Engineer: A tryptophan on a target loop, followed closely by an alanine and a proline, marks the site. The target is a NodB homology domain-containing protein from Mycobacterium, possibly just one domain of it.

Target sequence: MRPKITLTFDNGPTPGVTDRVLDTLARRGVAAIFFVVGENVSSVAGRRLLERTVREGHRIGNHSFSHGRPLGELSAAETVREISSTQEILDEFGDPDRYFRPWGTEGALDRRCLNRAAIDHLLARKHTCVLWNSVPRDWADPHGWVDRALADTRDRRHTVVVLHDLPTGAMEQLPLFLDALDDAGLEVTTDLPDDCVPIFRGAIRAPVDHLTAEIG

Starting minibinder: DEFEELIRLFGQFSDDQRPIKRNLRRYFQRRLEEFEESPRPNEDALEQIIRRAIRQFRQIYHGIN

Modelled complex:
């Protein structure tokens, strides 16, 4: 069995960066999942990039509207607005899984990621909550992240790596990473392993208490 | 105001993050140059450039911290 990797890109779309990521992915014939920030898709340029992303066969997901503070630090009303405002945009593309990805600090899976309001909203609105298992810190180490990401794949059957299509310089290394994945025999897929999907289409599939701020 | 917030965010990166700060500054400067070269510049376009820069700095800063 070939080990698998799912490429995910958070915090875009970013004009001048996401374009090049999409070009690189197309050149190698691979698909990925893009978790977008609603404010970034509210501009003409950002919307065109989102449309291109879907048109070129990639999956899309919700990464809140502002990405200002983790959901665990928000009120219930702020939480619903952050998720629903972005989802209103994404629903135009009709992805039935309605992916939502939370975030904490530096990729940590902790109680800052979600709160009770987020859980209730994700269940009620049939979202799929998508986590990760590889954080190579591309935003902090634009020249060294590829080695970290490759190392993460060696002990896993299915890696879900978090990358960022941000203007840090990190995405200049994406072609090198993809070549290395091919050399190592990994299958690039948009499939997600069960342990990265604690909520699927509004149904809890694994515990979320460790990710939730207001556990009473 | 938003421009002052952007200046403050530039000051928050450590020395070990200078290549990232330089890339962000270059990106922001390039977007401003494209705005200035536009045949029909408008205030909404400039505001969007500034807001995007602030969001991107915050996202990278929070991911670091």
């Amino acid at each position: 069995m070939r080990p698998k990797i799912t490429l995910t890109f958070d915090n875009g779309p970013t004009p001048g960066v996401t374009d090049r990521v999409l070009d690189t992915l197309a050149r190698r014939g691979v698909a990925a999942i893009f978790f977008v920030v609603g404010e970034n898709v509210s501009s003409v340029a950002g919307r065109r990039l989102l449309e291109r992303t879907v048109r070129e066969g990639h999956r899309i997901g919700n990464h809140s509207f502002s990405h200002g503070r983790p959901l665990g630090e928000l009120s219930a009303a702020e939480t619903v607005r952050e998720i629903s405002s972005t989802q209103e945009i994404l629903d135009e593309f009709g992805d039935p899984d309605r992916y939502f990805r939370p975030w904490g600090t530096e990729g940590a899976l902790d109680r800052r990621c979600l709160n009770r309001a987020a859980i209730d909203h994700l269940l009620a609105r049939k979202h799929t909550c998508v986590l990760w298992n590889s954080v190579p810190r591309d935003w902090a180490d634009p020249h060294g992240w590829v080695d970290r990401a490759l190392a993460d794949t060696r002990d896993r059957r299915h890696t879900v790596v978090v990358l960022h299509d941000l203007p840090t310089g990190a995405m200049e290394q994406l072609p090198l990473f993809l070549d290395a994945l091919d050399d190592a025999g990994l299958e690039v897929t948009t499939d997600l392993p069960d342990d990265c999907v604690p909520i699927f289409r509004g149904a809890i599939r694994a515990p979320v208490d460790h990710l939730t701020a207001e556990i009473g | 105001d938003e421009f002052e917030e952007l200046i403050r965010l530039f000051g928050q990166f450590s020395d070990d993050q200078r290549p990232i700060k330089r890339n962000l500054r270059r990106y922001f400067q390039r977007r401003l140059e494209e705005f200035e070269e536009s045949p029909r510049p408008n205030e909404d376009a400039l505001e969007q450039i500034i807001r995007r820069a602030i969001r991107q700095f915050r996202q990278i800063y929070h991911g670091i911290n």

Analyst: That tryptophan is the target's Trp139, and the binder meets it and the neighbouring loops with its second and third helices and its tail. Every structure and outcome here is computed, and none comes from measurement. Each variant is compared with the incumbent, the best design so far.

Engineer: The binder's Gln56, in helix 3, rests on the target's Pro167. Would Gln56→Lys help or hurt the predicted interaction?

Analyst: Hurt, and badly. No reliable bound arrangement emerges, so contacts cannot explain it. A positive charge may be hard to accommodate in these surroundings. The starting design stays.

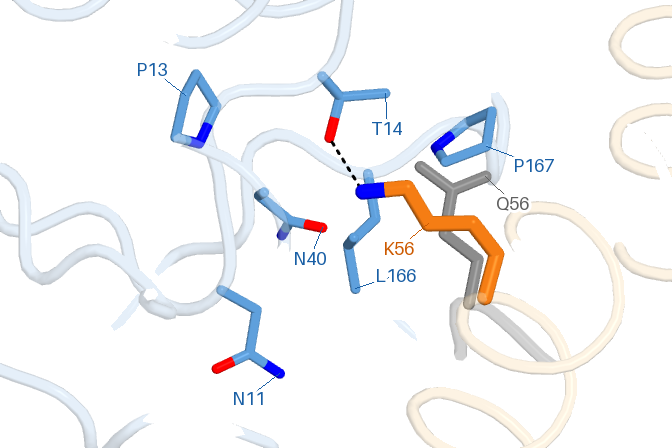
Gln56→Lys near the target's Thr14, Leu166 and Pro167, with the old side chain gray, the new one orange and target residues blue. Throughout, dashed lines are the polar contacts of just the one model drawn; some don't hold up in repeat predictions, and the text doesn't count them.

Engineer: In the binder's tail, Gly63 makes a backbone hydrogen bond to the target's Trp139. What does Gly63→Trp do to predicted binding?

Analyst: Nothing notable; it holds steady. The new ring lies against the target's Asn11, His67, Trp139, His164 and Leu166, but the hydrogen bond goes. Added packing may only offset that loss and glycine's flexibility. The edit is not kept.

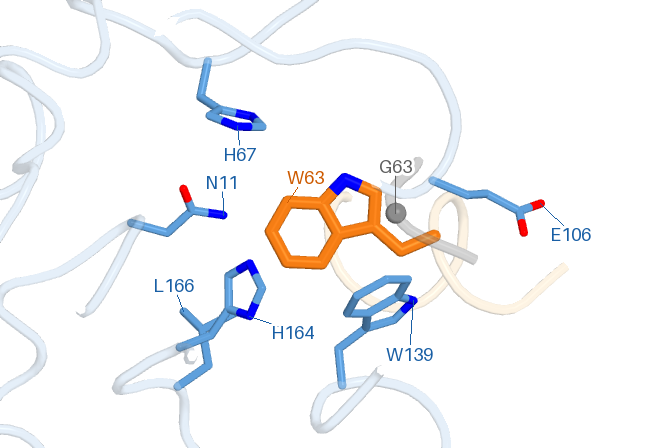
Gly63→Trp among the target's Asn11, His67, Trp139, His164 and Leu166.

Engineer: The binder's Leu24, in helix 2, sits against the target's Pro167. Would you expect Leu24→Arg to destabilise the complex?

Analyst: Yes, it is likely destabilised severely, and the binder has no dependable placement. A proline ring offers nonpolar surface and nothing to balance a charge, which probably suits leucine better. Leu24 stays.

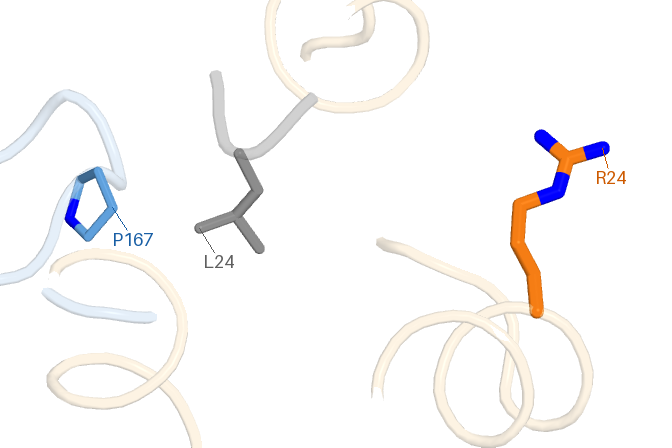
Leu24→Arg beside the target's Pro167, with the variant laid onto the earlier pose.

Engineer: The binder's Ile64, in the tail, touches the target's Trp139. Classify Ile64→Gln as affinity-enhancing, affinity-reducing or neutral.

Analyst: Affinity-enhancing, by prediction. Gln64 lies against the target's Trp103 instead, while the binder's Asn65 gains a hydrogen bond to the target's Gly107 backbone and contact with His164. The binder's Arg55 stops packing on the target's Glu39. A polar residue seems to let the tail settle somewhere more favourable. This variant becomes the incumbent.

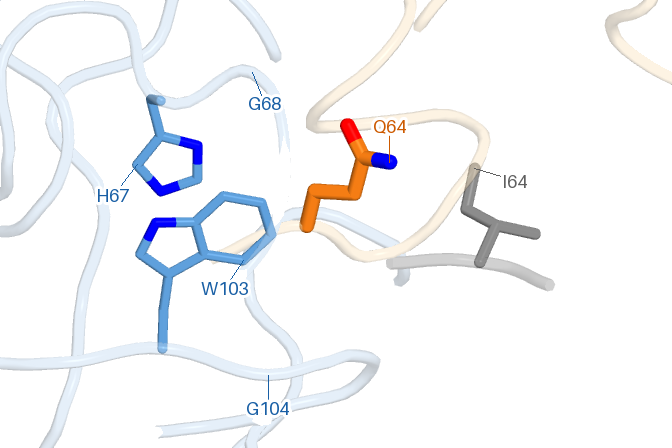
Ile64→Gln near the target's His67, Gly68 and Trp103, with the old binder laid onto the new pose.

Engineer: The binder's Tyr27, in helix 2, covers the target's Thr14 and Pro167 and hydrogen-bonds to the Pro15 backbone. Would Tyr27→Arg help or hurt?

Analyst: Hurt, heavily, in the prediction, which finds no convincing complex. Arginine can donate hydrogen bonds, but its flexible, charged side chain probably cannot replace an aromatic ring against proline. The edit is dropped.

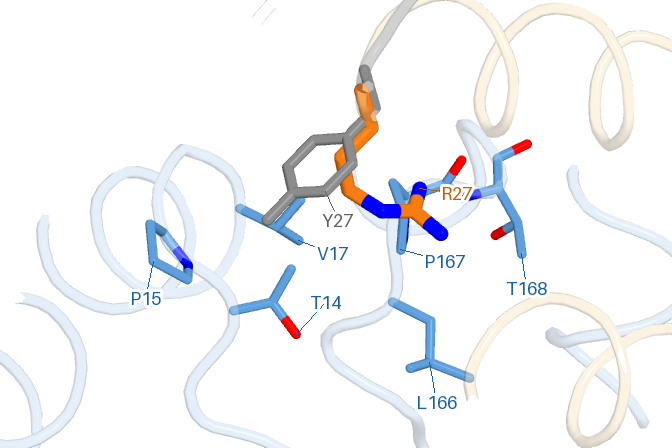
Tyr27→Arg, laid onto the earlier pose, near the target's Thr14, Pro15 and Pro167.

Engineer: What does Tyr27→Gln, an uncharged replacement at those same contacts, do to binding?

Analyst: It sharply weakens predicted binding, again leaving the placement uncertain. Charge alone therefore cannot explain both results. Both edits remove the ring, so its broad packing surface is probably what matters. Tyr27 stays.

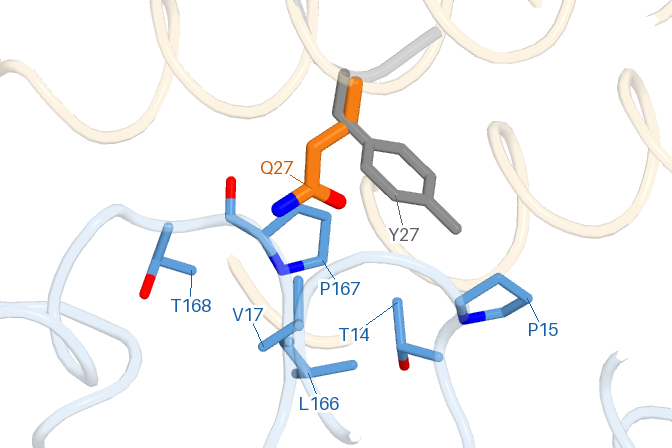
Tyr27→Gln, laid onto the earlier pose, near the target's Thr14, Pro15 and Pro167.

Engineer: The binder's Ile60, in helix 3, nestles against the target's Leu166 and Thr168. Would you expect Ile60→Phe to destabilise the complex?

Analyst: Yes, it is likely destabilised a great deal, with no trustworthy pose. Phenylalanine is also hydrophobic, so I suspect its larger, rigid ring fits this space poorly. The incumbent stands.

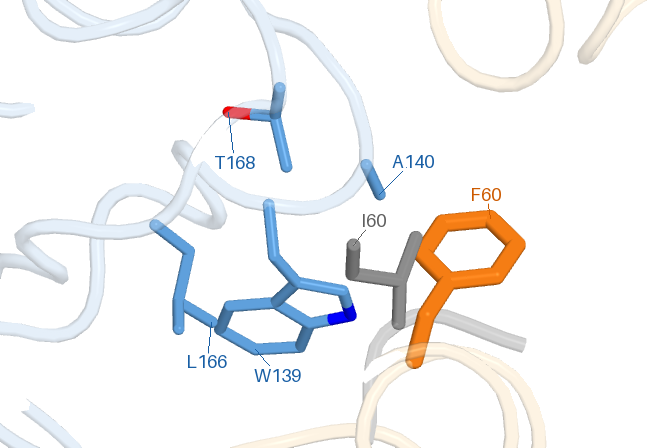
Ile60→Phe near the target's Trp139, Leu166 and Thr168.

Engineer: In the incumbent, the binder's Gln56 touches the target's Leu166 and Pro167. How would you classify Gln56→His?

Analyst: As strongly affinity-reducing, in the prediction. The binding arrangement is unresolved, so any reason is tentative, but a stiff ring may fit less easily than glutamine's flexible chain. It is not carried forward.

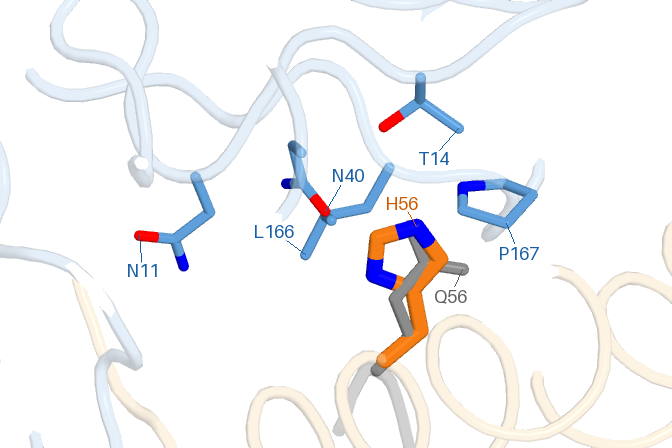
Gln56→His near the target's Thr14, Leu166 and Pro167.

Engineer: Back at the binder's Ile60, against the target's Leu166 and Thr168, would Ile60→Asp help or hurt?

Analyst: Hurt, by a wide predicted margin, and no clear docking remains. Aspartate would shed nonpolar surface and put a charge beside leucine. Taken with phenylalanine, this suggests that both shape and hydrophobicity matter. Ile60 stays.

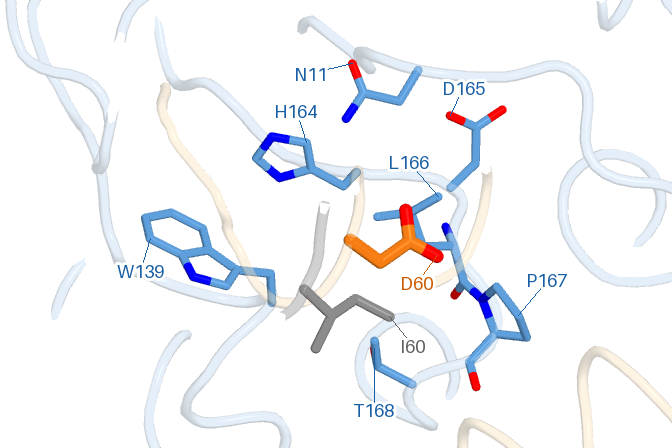
Ile60→Asp, laid onto the earlier pose, near the target's Trp139, Leu166 and Thr168.

Engineer: The binder's Ile20, in helix 2, leans on the target's Ala140 and Pro142. What does Ile20→Met do to binding?

Analyst: Nothing notable; predicted binding is about level. Met20 keeps those contacts and reaches the target's Thr168, and the binder's Pro19 meets the target's His143. The patch apparently accepts a longer nonpolar chain without rewarding it. The incumbent is unchanged.

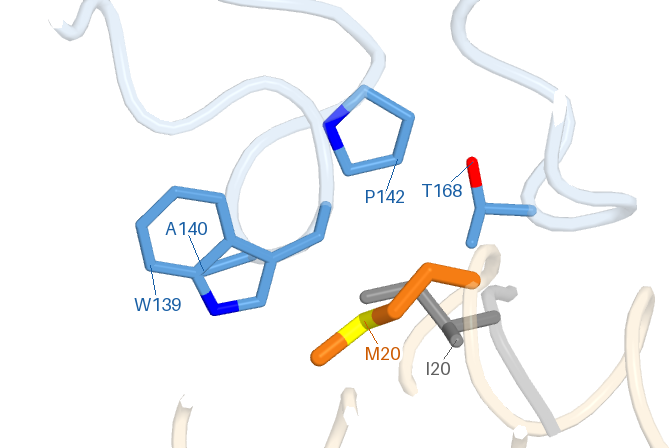
Ile20→Met beside the target's Ala140, Pro142 and Thr168.

Engineer: The binder's Gln59, in helix 3, lies against the target's Asn11. Would you expect Gln59→Asp to destabilise the complex?

Analyst: No, the complex is likely stabilised, and greatly. Asp59 hydrogen-bonds to the target's His67, and the binder's Tyr27 gains packing on the target's Pro15. A short carboxylate is a good acceptor, and it probably suits this polar spot better than the longer amide. The new incumbent carries Ile64→Gln + Gln59→Asp.

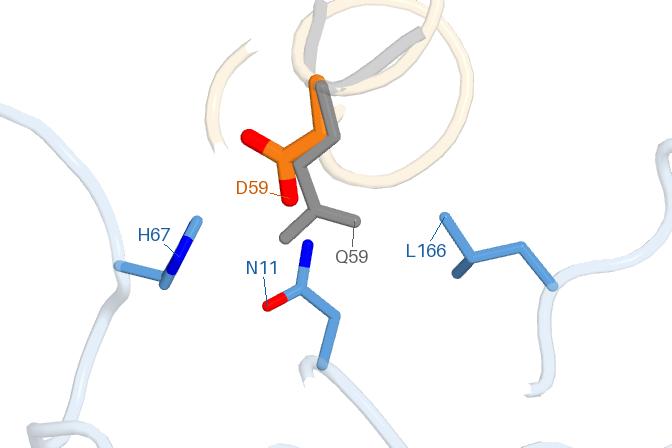
Gln59→Asp near the target's Asn11, His67 and Leu166.

Engineer: The binder's Gly63 now shares a backbone-to-backbone hydrogen bond with the target's Glu106. Which class does Gly63→Phe fall into?

Analyst: Affinity-reducing, with a large predicted loss. Phe63 only grazes the target's Gly104, Thr105 and Glu106. The backbone bond disappears, as do the binder's Leu24 contact with the target's Pro167 and its Gln56 bond to Thr14, and new bonds elsewhere do not compensate. Tryptophan is tolerated in the starting design, so bulk alone is no explanation; the repositioned tail may have no good place for a ring. Gly63 stays.

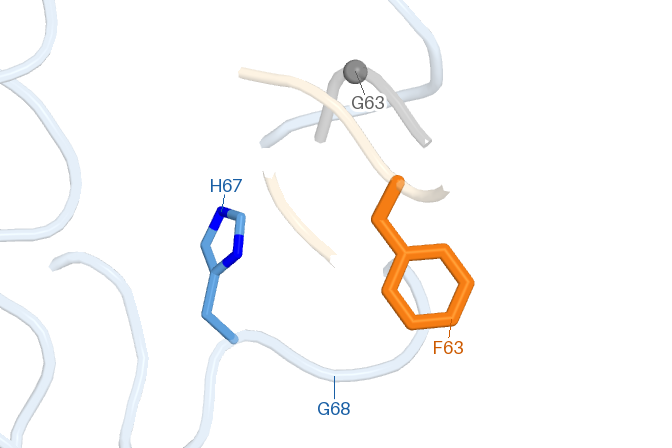
Gly63→Phe near the target's His67 and Gly68, with the old binder laid onto the new pose.

Engineer: The binder's Gln56 now hydrogen-bonds to the target's Thr14 as well as touching Leu166 and Pro167. Would Gln56→Ile help or hurt?

Analyst: Neither, really, according to the prediction. Ile56 keeps the packing but cannot make the side-chain bond. Elsewhere, the binder's Arg51 gains a salt bridge with the target's Glu39, while its Ile60 loses contact with Leu166. The changes seem to cancel, and the edit is not kept.

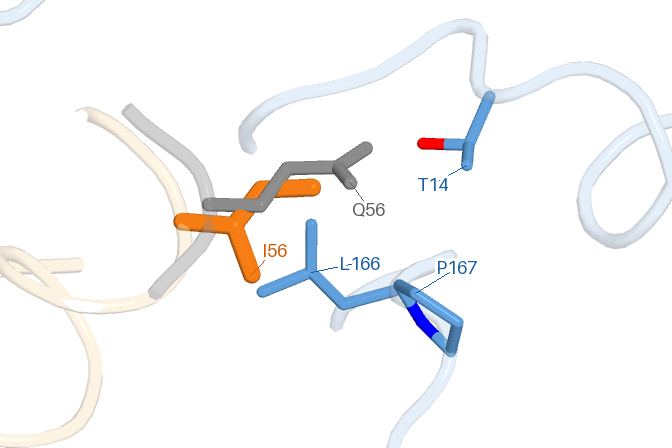
Gln56→Ile beside the target's Thr14, Leu166 and Pro167.

Engineer: With the binder's Gln56 still making those contacts, what does Gln56→Lys do to binding in this incumbent?

Analyst: It strengthens predicted binding. Lys56 hydrogen-bonds to the target's Thr14 and lays its chain along Thr14, Leu166 and Pro167. The binder's Arg31, Arg52 and Arg55 gain contacts with the target's Pro15, Glu39 backbone and His67, respectively, while its Tyr27 lets go of Pro15 and Val17.

The same edit is strongly disfavoured in the starting design, so context matters. The binder's Asp59, a helical turn away, may balance the charge, but Gln64 is also new and no variant separates their roles. This becomes the incumbent.

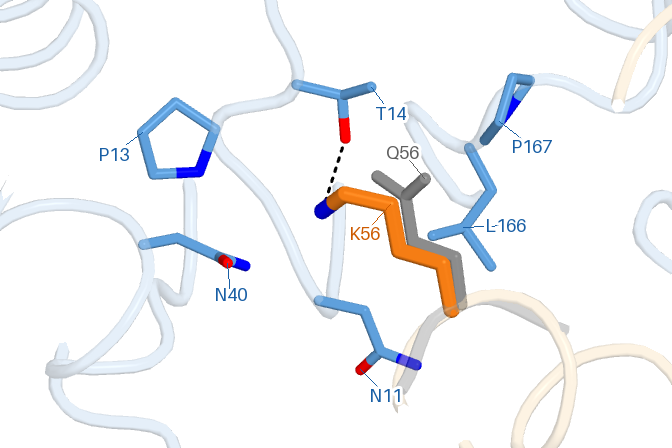
Gln56→Lys near the target's Thr14, Leu166 and Pro167.

Engineer: The binder's Ile20 still rests on the target's Ala140 and Pro142. Would you expect Ile20→Val to destabilise the complex?

Analyst: Yes, it is likely destabilised considerably. Val20 touches the target's Pro142 and Thr168 but misses Ala140. The binder's Lys56 also loses its bond to the target's Thr14 and its contact with Leu166, and Asp59 loses a bond to the target's Asn11. Since methionine is tolerated in an earlier incumbent, reach probably matters, and a shorter chain may let the whole binder shift. Ile20 stays.

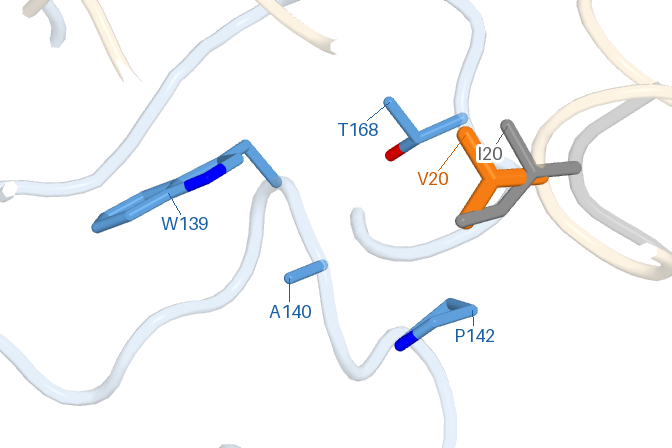
Ile20→Val beside the target's Ala140, Pro142 and Thr168.

Engineer: Which design comes out best overall?

Analyst: The one with Gln56→Lys + Gln59→Asp + Ile64→Gln. It is predicted to bind far better than the start, with a confidently modelled interface.

Final sequence: DEFEELIRLFGQFSDDQRPIKRNLRRYFQRRLEEFEESPRPNEDALEQIIRRAIRKFRDIYHGQN

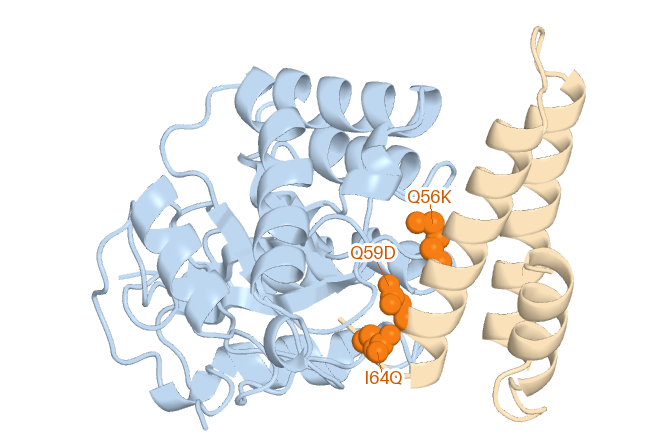
The whole final complex, with the target pale blue, the binder pale orange and side chains that differ from the start as orange spheres.

Engineer: So what does this target want from a binder?

Analyst: The predictions favour close nonpolar packing around the target's Leu166, Pro167 and Thr168, supplied by the binder's Leu24, aromatic Tyr27 and Ile60. Binder position 20 needs a nonpolar chain long enough to reach the target's Ala140 and Pro142, such as isoleucine or methionine.

Beside that patch, they favour polar partners: the binder's Asp59 for the target's Asn11 and His67, and its Lys56 for Thr14, though lysine is favoured only with Asp59 and Gln64 present. In the tail, they favour Gly63 followed by Gln64, which lies on the target's Trp103.

On the binder, the predictions argue against arginine at 24, arginine or glutamine at 27, phenylalanine or aspartate at 60 and valine at 20. Histidine at 56 and phenylalanine at 63 also fare poorly where tried, and extra contacts alone do not guarantee better predicted binding.